Mutating a nanobody against a bacterial LysR-type protein

The target was a bacterial HTH lysR-type domain-containing protein: MNKKLHIRSKIWIEDNRDRVVFGQGRLKILESIERNGSISAAARELRMSYRGVWGKIKATEERLGKKLLSRNVGGSSGGGSSGGGSSLTPFAMEIMKQFYRLRHDIQKDADTIFADLFSTHTKPDTFYNHKPGGGCNTLSGYSWCAR

The starting nanobody, numbered sequentially along its chain, was: DVQLVESGGGLVQAGGSLRLSCAASGFTSDILFSYWGRQAPGKGREWVSGISERGTTTAYASSVKGRFTISRDNAKNTLYLQMNNLKPEDTALYYCVKVAIVRDPSYGYPSPVDYWGQGTQVTVSS

Computed backbone of the complex, before any changes:
């Protein structure tokens, strides 16, 4: 039997007071605002309350001291037809890009570490320990470590 | 082959206008956003203006707001920068950047990749 395992990671950024500054959830919010041009349209797409979306954005802005959104004059695409909309600031575009890179690079390193620590060769092991002394893996379902 | 080719730079007197173009080809990845940057002699790179992939959201550096307009033509796959009321301090090499999200099945998460044009020189004489 040949099983392949892989590792997944979940990351977010905190300030020095352990408050969430940015993460996957806020990334999805900014992506949705970019697609839709407004907080209320993003909230509908993400099935979140308007206050929930707004609160997460404001929390990040306050914790970073930088704006993520600027107000467009007019509607969701700009212009002057109906209520105001929102667009991403240059800072928002940059933090989204940096978070994509951070998430990708951490996952790449995690994959390498996982391959080094865990064999990709897997099969059911119905025997107890057969490994003599020396090199060890410390996880269940693989070789084991004498420690 | 991904290519970005800028054009429309040149020499112009203060108060004048130029329109820069950035023709893109060969992109098969999702574009997160596109922007114009500039680099004056002896200075670092400066972000100038950005636009969403759909063209519905734009943003500008404070130094150019009200004078520059970013736009795009999706049929021609071309990004534009209309520069009005040019000043000597606008003299720089102007370049377009597209930030693509490349999906590589080996890594599990998409990765941003910046694609840069070679740039077009804008020189504003006093």
């Amino acid at each position: 039997m040949n099983k392949k395992l892989h590792i997944r990671s979940k990351i977010w950024i905190e300030d020095n007071r352990d408050r969430v500054v940015f993460g996957q959830g806020r990334l999805k919010i900014l992506e949705s605002i970019e697609r839709n041009g407004s907080i209320s349209a993003a909230a509908r797409e993400l099935r979140m309350s308007y206050r929930g979306v707004w609160g997460k954005i404001k929390a990040t802005e306050e914790r970073l001291g930088k704006k993520l959104l600027s107000r467009n004059v007019g509607g969701s695409s700009g212009g002057g037809s109906s209520g105001g909309g929102s667009s991403l600031t240059p800072f928002a575009m940059e933090i989204m890009k940096q978070f994509y890179r951070l998430r990708h690079d951490i996952q790449k390193d995690a994959d390498t570490i996982f391959a080094d620590l865990f064999s990709t060769h897997t099969k059911p092991d119905t025997f107890y320990n057969h490994k003599p002394g020396g090199g060890c893996n410390t996880l269940s379902g693989y070789s084991w470590c004498a420690r | 082959d991904v290519q970005l080719v800028e054009s429309g730079g040149g020499l112009v007197q203060a108060g004048g206008s130029l329109r820069l173009s950035c023709a893109a080809s060969g992109f098969t990845s999702d574009i997160l956003f596109s922007y114009w940057g500039r680099q004056a002699p002896g200075k670092g790179r400066e972000w100038v203006s950005g636009i969403s992939e759909r063209g519905t959201t734009t943003a500008y550096a404070s130094s150019v707001k009200g004078r520059f307009t970013i736009s795009r033509d999706n049929a021609k796959n071309t990004l534009y920068l209309q520069m009005n009321n040019l000043k000597p301090e606008d003299t720089a090499l102007y370049y377009c950047v597209k930030v693509a999200i490349v999906r590589d099945p080996s890594y599990g998460y998409p990765s941003p990749v910046d694609y840069w044009g070679q740039g077009t020189q804008v020189t504003v004489s006093s």

All structures and changes in binding were computed, not measured.

The first step, E53R in the nanobody's CDR2, left predicted binding unchanged. The glutamate had only grazed target E34, and the arginine grazed E34 and R35. Reversing a charge this peripheral apparently mattered little, and the starting design remained the current lead.

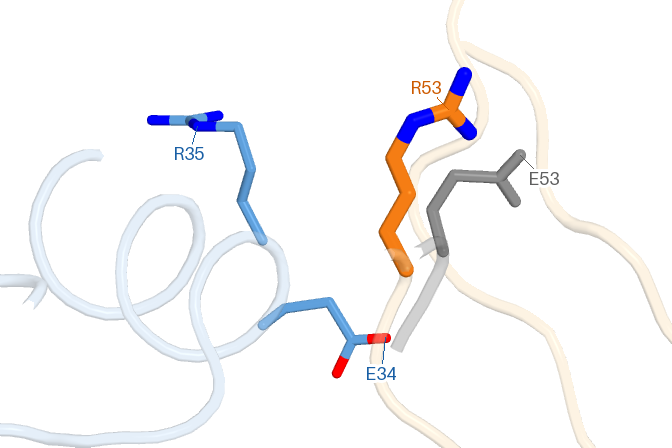
E53R near target E34 and R35, with the old side chain gray, the new one orange and target residues blue. These views use one predicted model apiece and draw its polar contacts as dashes; only those that persist from model to model count as bonds in the text.

With E53R/T57Y, predicted affinity decreased. Binder T57 had rested against target S87, and the variant could not be placed reliably. Since E53R alone was neutral, the bulky tyrosine was the likelier cause.

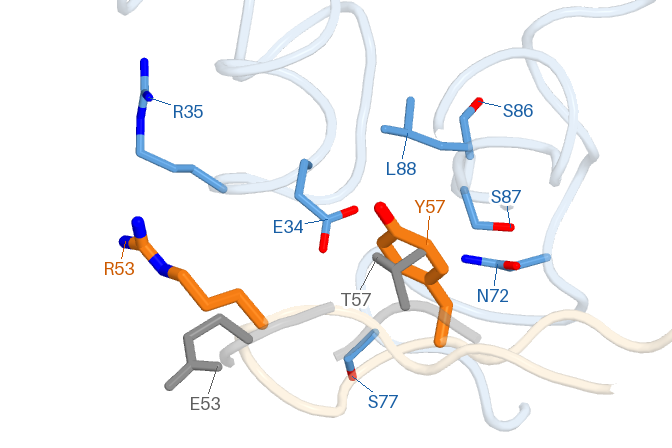
T57Y/E53R overlaid on the earlier pose, near target E34, R35 and S87.

Y109D, in CDR3, was predicted to be neutral and was not kept. The tyrosine had hydrogen-bonded to the backbone of target S9 and packed against target R103 and Q107. Aspartate retained Q107 and formed a salt bridge with target R8, which may have offset the losses.

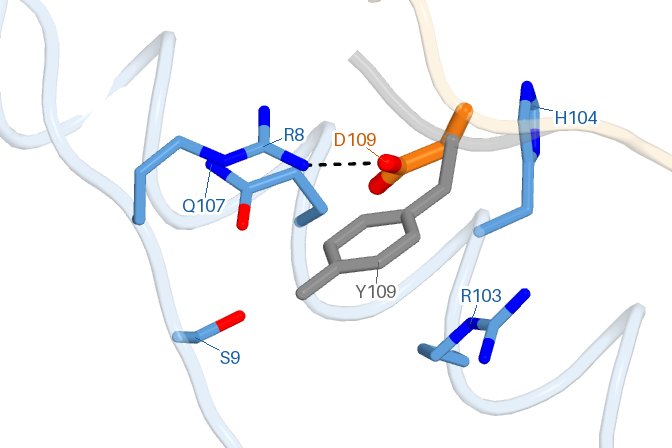
Y109D with target R8, S9, R103 and Q107.

L32V/S52I/G108R/P112G was predicted to be strongly deleterious, leaving no dependable binding geometry. Binder L32 had contacted target Y100, binder S52 had met target E34, and binder P112 had lain against target K97, Y100 and R101. Replacing that rigid ring with glycine plausibly hurt, but no mutation was isolated.

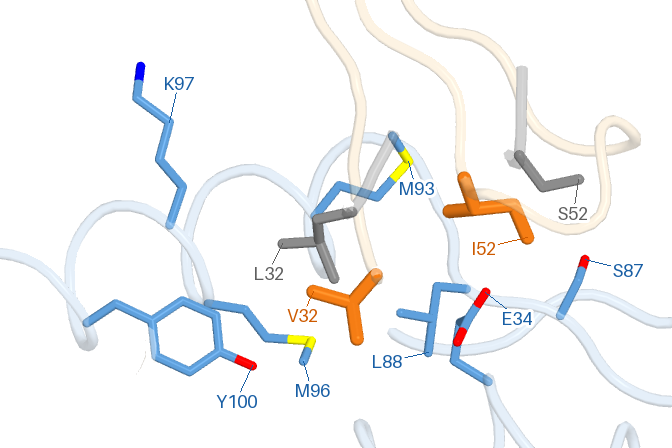
S52I and L32V with target E34, M96, K97 and Y100.

The modelled interaction got weaker with E53N/I101V, and its arrangement became uncertain. Binder E53 was peripheral, whereas binder I101 had packed against target Y100. Valine is one carbon shorter and may have reached that ring less well.

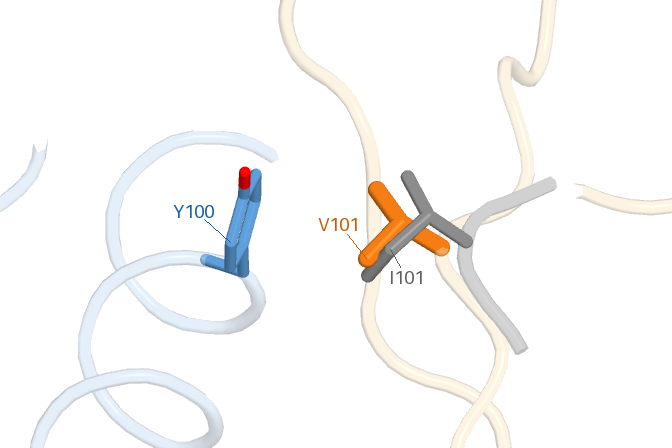
I101V overlaid on the earlier pose, beside target Y100.

I101V/P110R also reduced predicted binding, with no trustworthy placement. Besides shortening the same isoleucine, it replaced a proline that skimmed target Y100, R103 and H104. An arginine there might have been repelled by target R103, although the shared I101V could explain both steps.

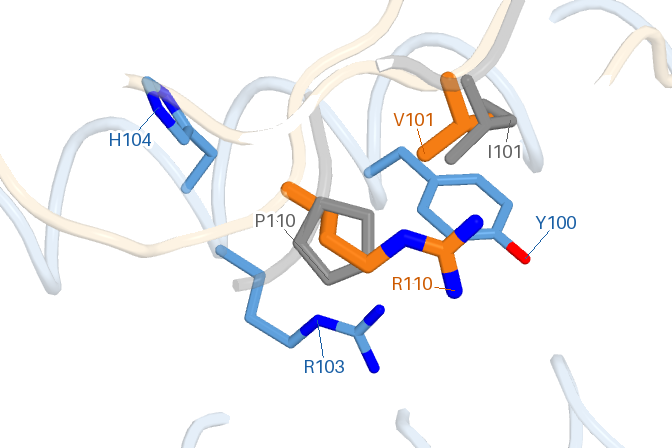
P110R/I101V overlaid on the earlier pose, near target Y100, R103 and H104.

Predicted affinity fell sharply for S52H/V99Q, which found no convincing fit. Binder S52 had sat against target E34, and binder V99 against target K97. Histidine may have crowded the first site, or polar glutamine may have suited the lysine's hydrocarbon stem poorly.

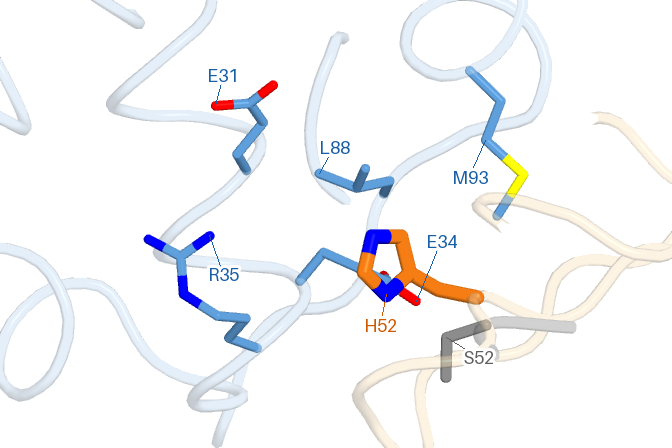
S52H overlaid on the earlier pose, near target E34, R35 and M93.

F33Y, in CDR1, was predicted to improve binding and became the current lead. The ring still packed against target M93 and K97, while its new hydroxyl hydrogen-bonded to target E94. Binder L32 also gained contact with target M96 and K97, and binder T57 with M93. The likely advantage was adding a polar bond without sacrificing aromatic packing.

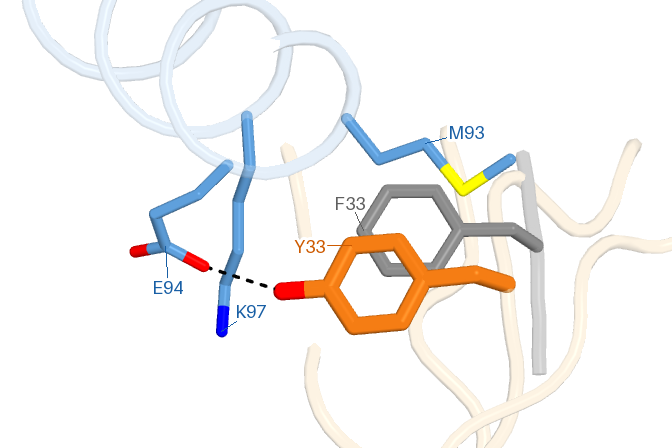
F33Y with target M93, E94 and K97.

In the next step, Y33E/P112R greatly weakened the modelled interaction, and no reliable complex emerged. Both rings that had lain against target K97 were gone. In the earlier arrangement, the glutamate would have faced acidic target E94 and the arginine basic K97 and R101, so repulsion may have compounded the lost packing.

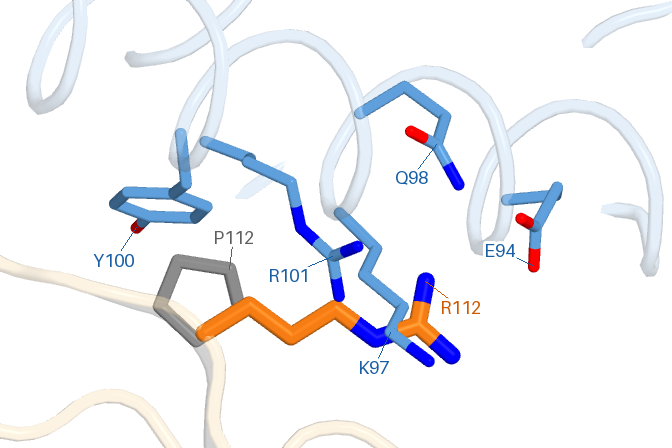
P112R overlaid on the earlier pose, near target K97, Y100 and R101.

P110W was predicted to impair binding. Tryptophan packed against target Y100, as proline had in the current lead, and binder D104 gained a hydrogen bond to target H104. However, binder Y107 lost its packing on H104, and binder Y109 lost target S9 and R103. The large ring seemed to displace its neighbours in the loop.

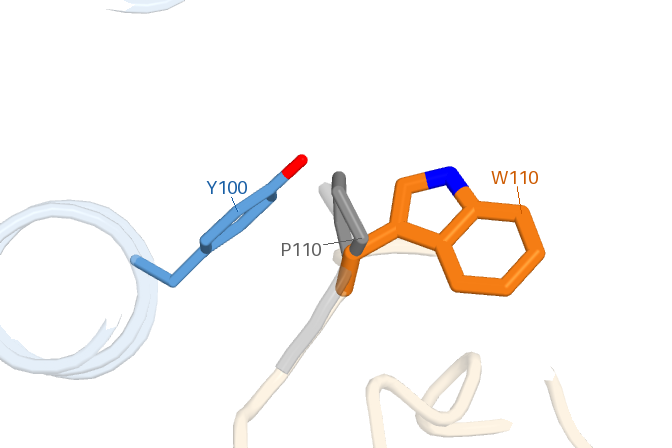
P110W beside target Y100.

Predicted binding was improved by A59P/S111Y, and both mutations were carried forward. Proline kept alanine's contact with target P90, and tyrosine kept serine's with target H104, perhaps offering it more surface. The backbone of binder E53 gained a hydrogen bond to target E34, and binder R103 formed a salt bridge with target E31 and a hydrogen bond to target Y100. Binder Y107 lost packing on target H104 and K108. Neither mutation could be credited alone.

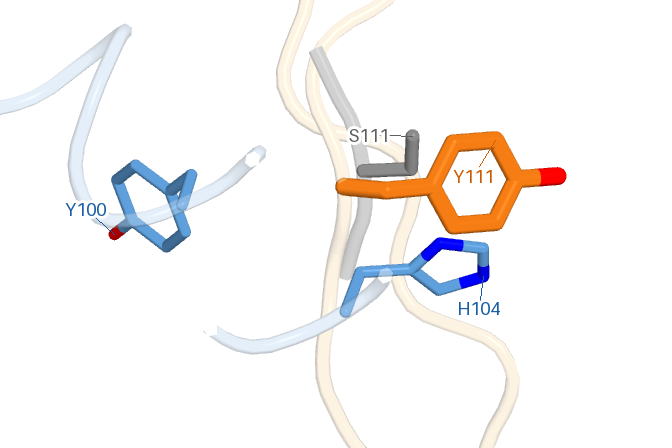
S111Y with target Y100 and H104.

Y33G/E53T/R54K/Y111W brought a large decrease in predicted affinity and left the binding mode unresolved. Glycine removed the ring that had met target M93, E94 and K97. Binder R54 had hydrogen-bonded to target E34 and the backbone of S86, bonds that lysine might not reproduce. The changes at binder 53 and 111 could also have contributed.

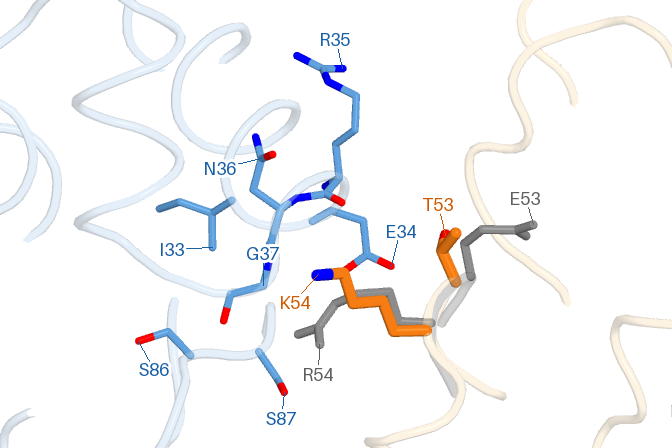
R54K/E53T overlaid on the earlier pose, near target E34, R35 and S86.

D30N/Y107S/Y109L/P110G was predicted to be beneficial and became the current lead. Binder position 30 had no stable contact before or after, and position 107 remained marginal. Leucine at 109 gave up the bond to target S9 but packed against target R103, H104 and Q107. Glycine at 110 only brushed target Y100 and H104. Binder D104 now hydrogen-bonded to and packed against H104, while binder R103 lost its bonds to target E31 and Y100. Together, the smaller residues may have let CDR3 settle against the helix.

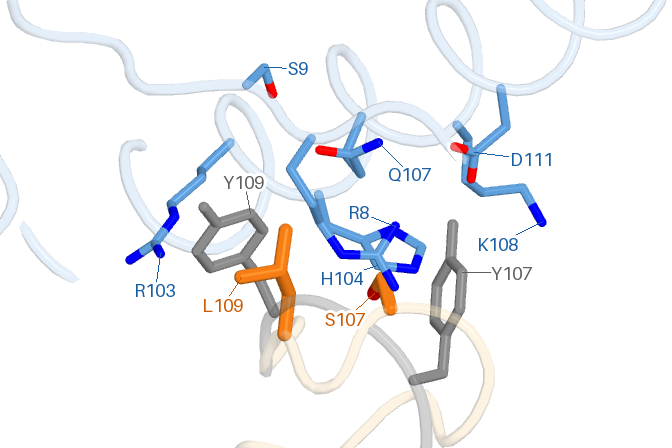
Y109L/Y107S with target S9, R103, H104 and Q107.

P112K on its own severely reduced predicted binding, with no credible placement. The proline had packed against target K97, Y100 and R101, and its backbone had hydrogen-bonded to R101. Glycine and arginine had fared similarly in combinations, suggesting that the ring's shape and rigidity mattered, with positive charge perhaps an added penalty.

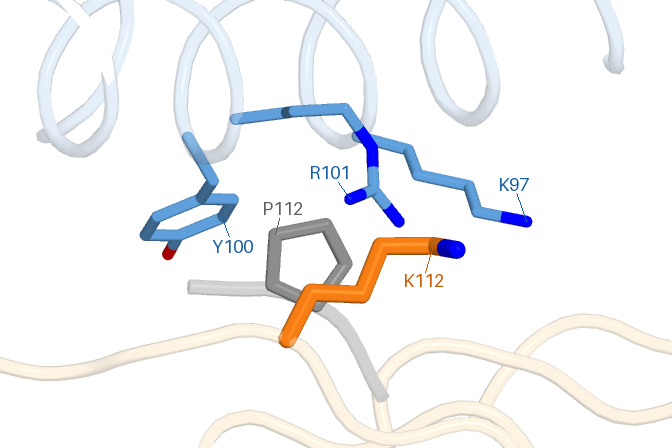
P112K overlaid on the earlier pose, near target K97, Y100 and R101.

The modelled interaction became much weaker with E53N/R54T/G110Q/Y111N. Binder position 53 lost its backbone bond to target E34, although binder T54 and S52 hydrogen-bonded to that residue. Binder Q110 packed against target Y100, binder N111 still met target H104, and binder T57 traded target P90 for L88. These contacts did not explain so large a drop.

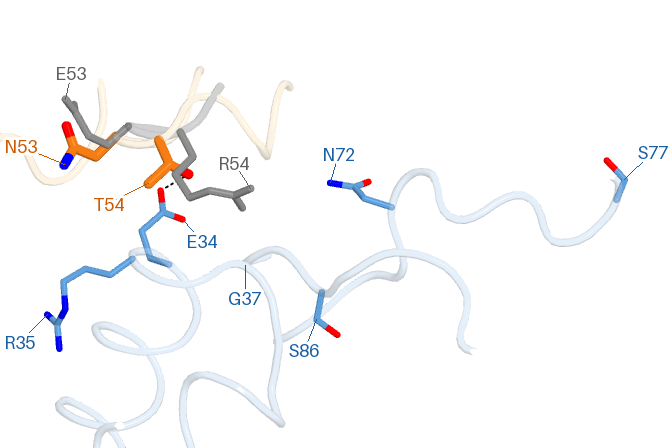
R54T/E53N with target E34, R35 and S86.

L32G/R54Y/G110E/Y111W was predicted to impair binding heavily and produced no well-defined complex. Glycine removed the leucine's packing against target M96 and K97, and tyrosine replaced the arginine beside acidic target E34. Added bulk at binder 110 and 111, near target H104, was another possible cause.

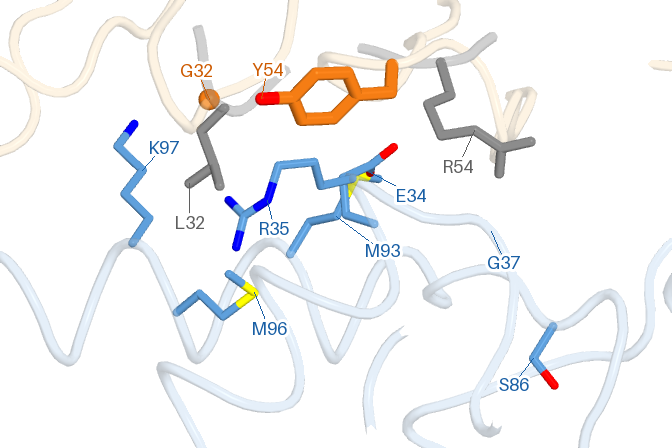
R54Y/L32G with target E34, M96 and K97.

For S52K/L109Q, predicted affinity decreased steeply and the geometry was again uncertain. Binder S52, by then against target M93, gave way to a long, charged residue, while glutamine replaced the leucine against target R103, H104 and Q107. Position 109 had earlier tolerated polar aspartate, so crowding at 52 seemed the likelier explanation.

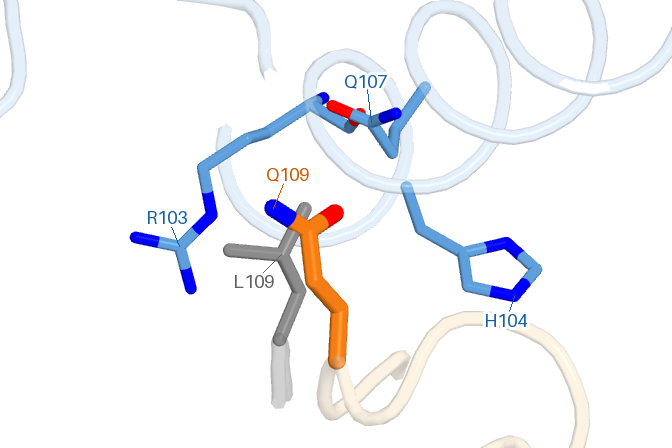
L109Q with target R103, H104 and Q107.

L32I/S107T was predicted to be highly deleterious. Isoleucine kept target K97 but lost M96. Threonine packed against target H104, Q107 and K108, where serine had made only glancing contacts, and binder D104 gained a salt bridge with K108. Leucine's shape may have mattered, but the contacts hardly accounted for the size of the loss.

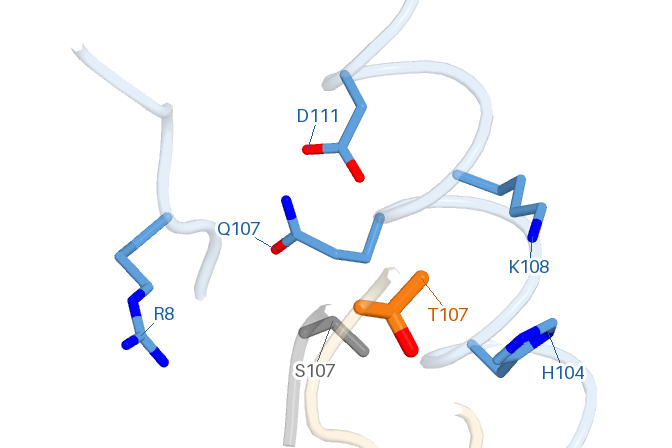
S107T with target H104, Q107 and K108.

The best design overall carried D30N/F33Y/A59P/Y107S/Y109L/P110G/S111Y. Its predicted binding was greatly improved over the start, and its interface was modelled with confidence: DVQLVESGGGLVQAGGSLRLSCAASGFTSNILYSYWGRQAPGKGREWVSGISERGTTTPYASSVKGRFTISRDNAKNTLYLQMNNLKPEDTALYYCVKVAIVRDPSSGLGYPVDYWGQGTQVTVSS

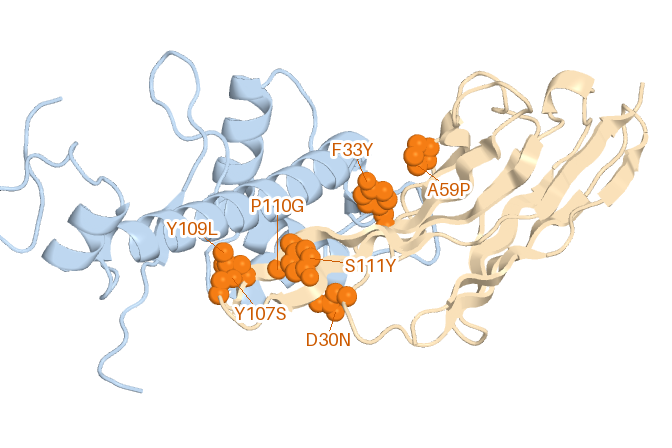
The final complex, with the target pale blue, the binder pale orange and the mutated side chains as orange spheres.

For this target, the predictions favored nonpolar and aromatic packing along the helix from P90 to Q107, edged with polar bonds. The clearest preferences were binder Y33, covering target M93 and K97 while bonding to E94, and binder P112, against target K97, Y100 and R101. Binder L32, V99 and I101 supplied aliphatic packing across target M96, K97 and Y100, and binder D114 paired with K97's charge.

Around target H104, the favored combination was binder D104, L109 and Y111, with small residues at 107 and 110. In CDR2, it was a small serine at 52, arginine at 54 beside target E34, and threonine at 57 and proline at 59 against target P90, though these preferences rested on combined mutations. The predictions argued against replacing binder P112, putting tryptophan at 110 and, less directly, enlarging 52 or changing L32. Extra contacts alone were no guarantee of stronger predicted binding.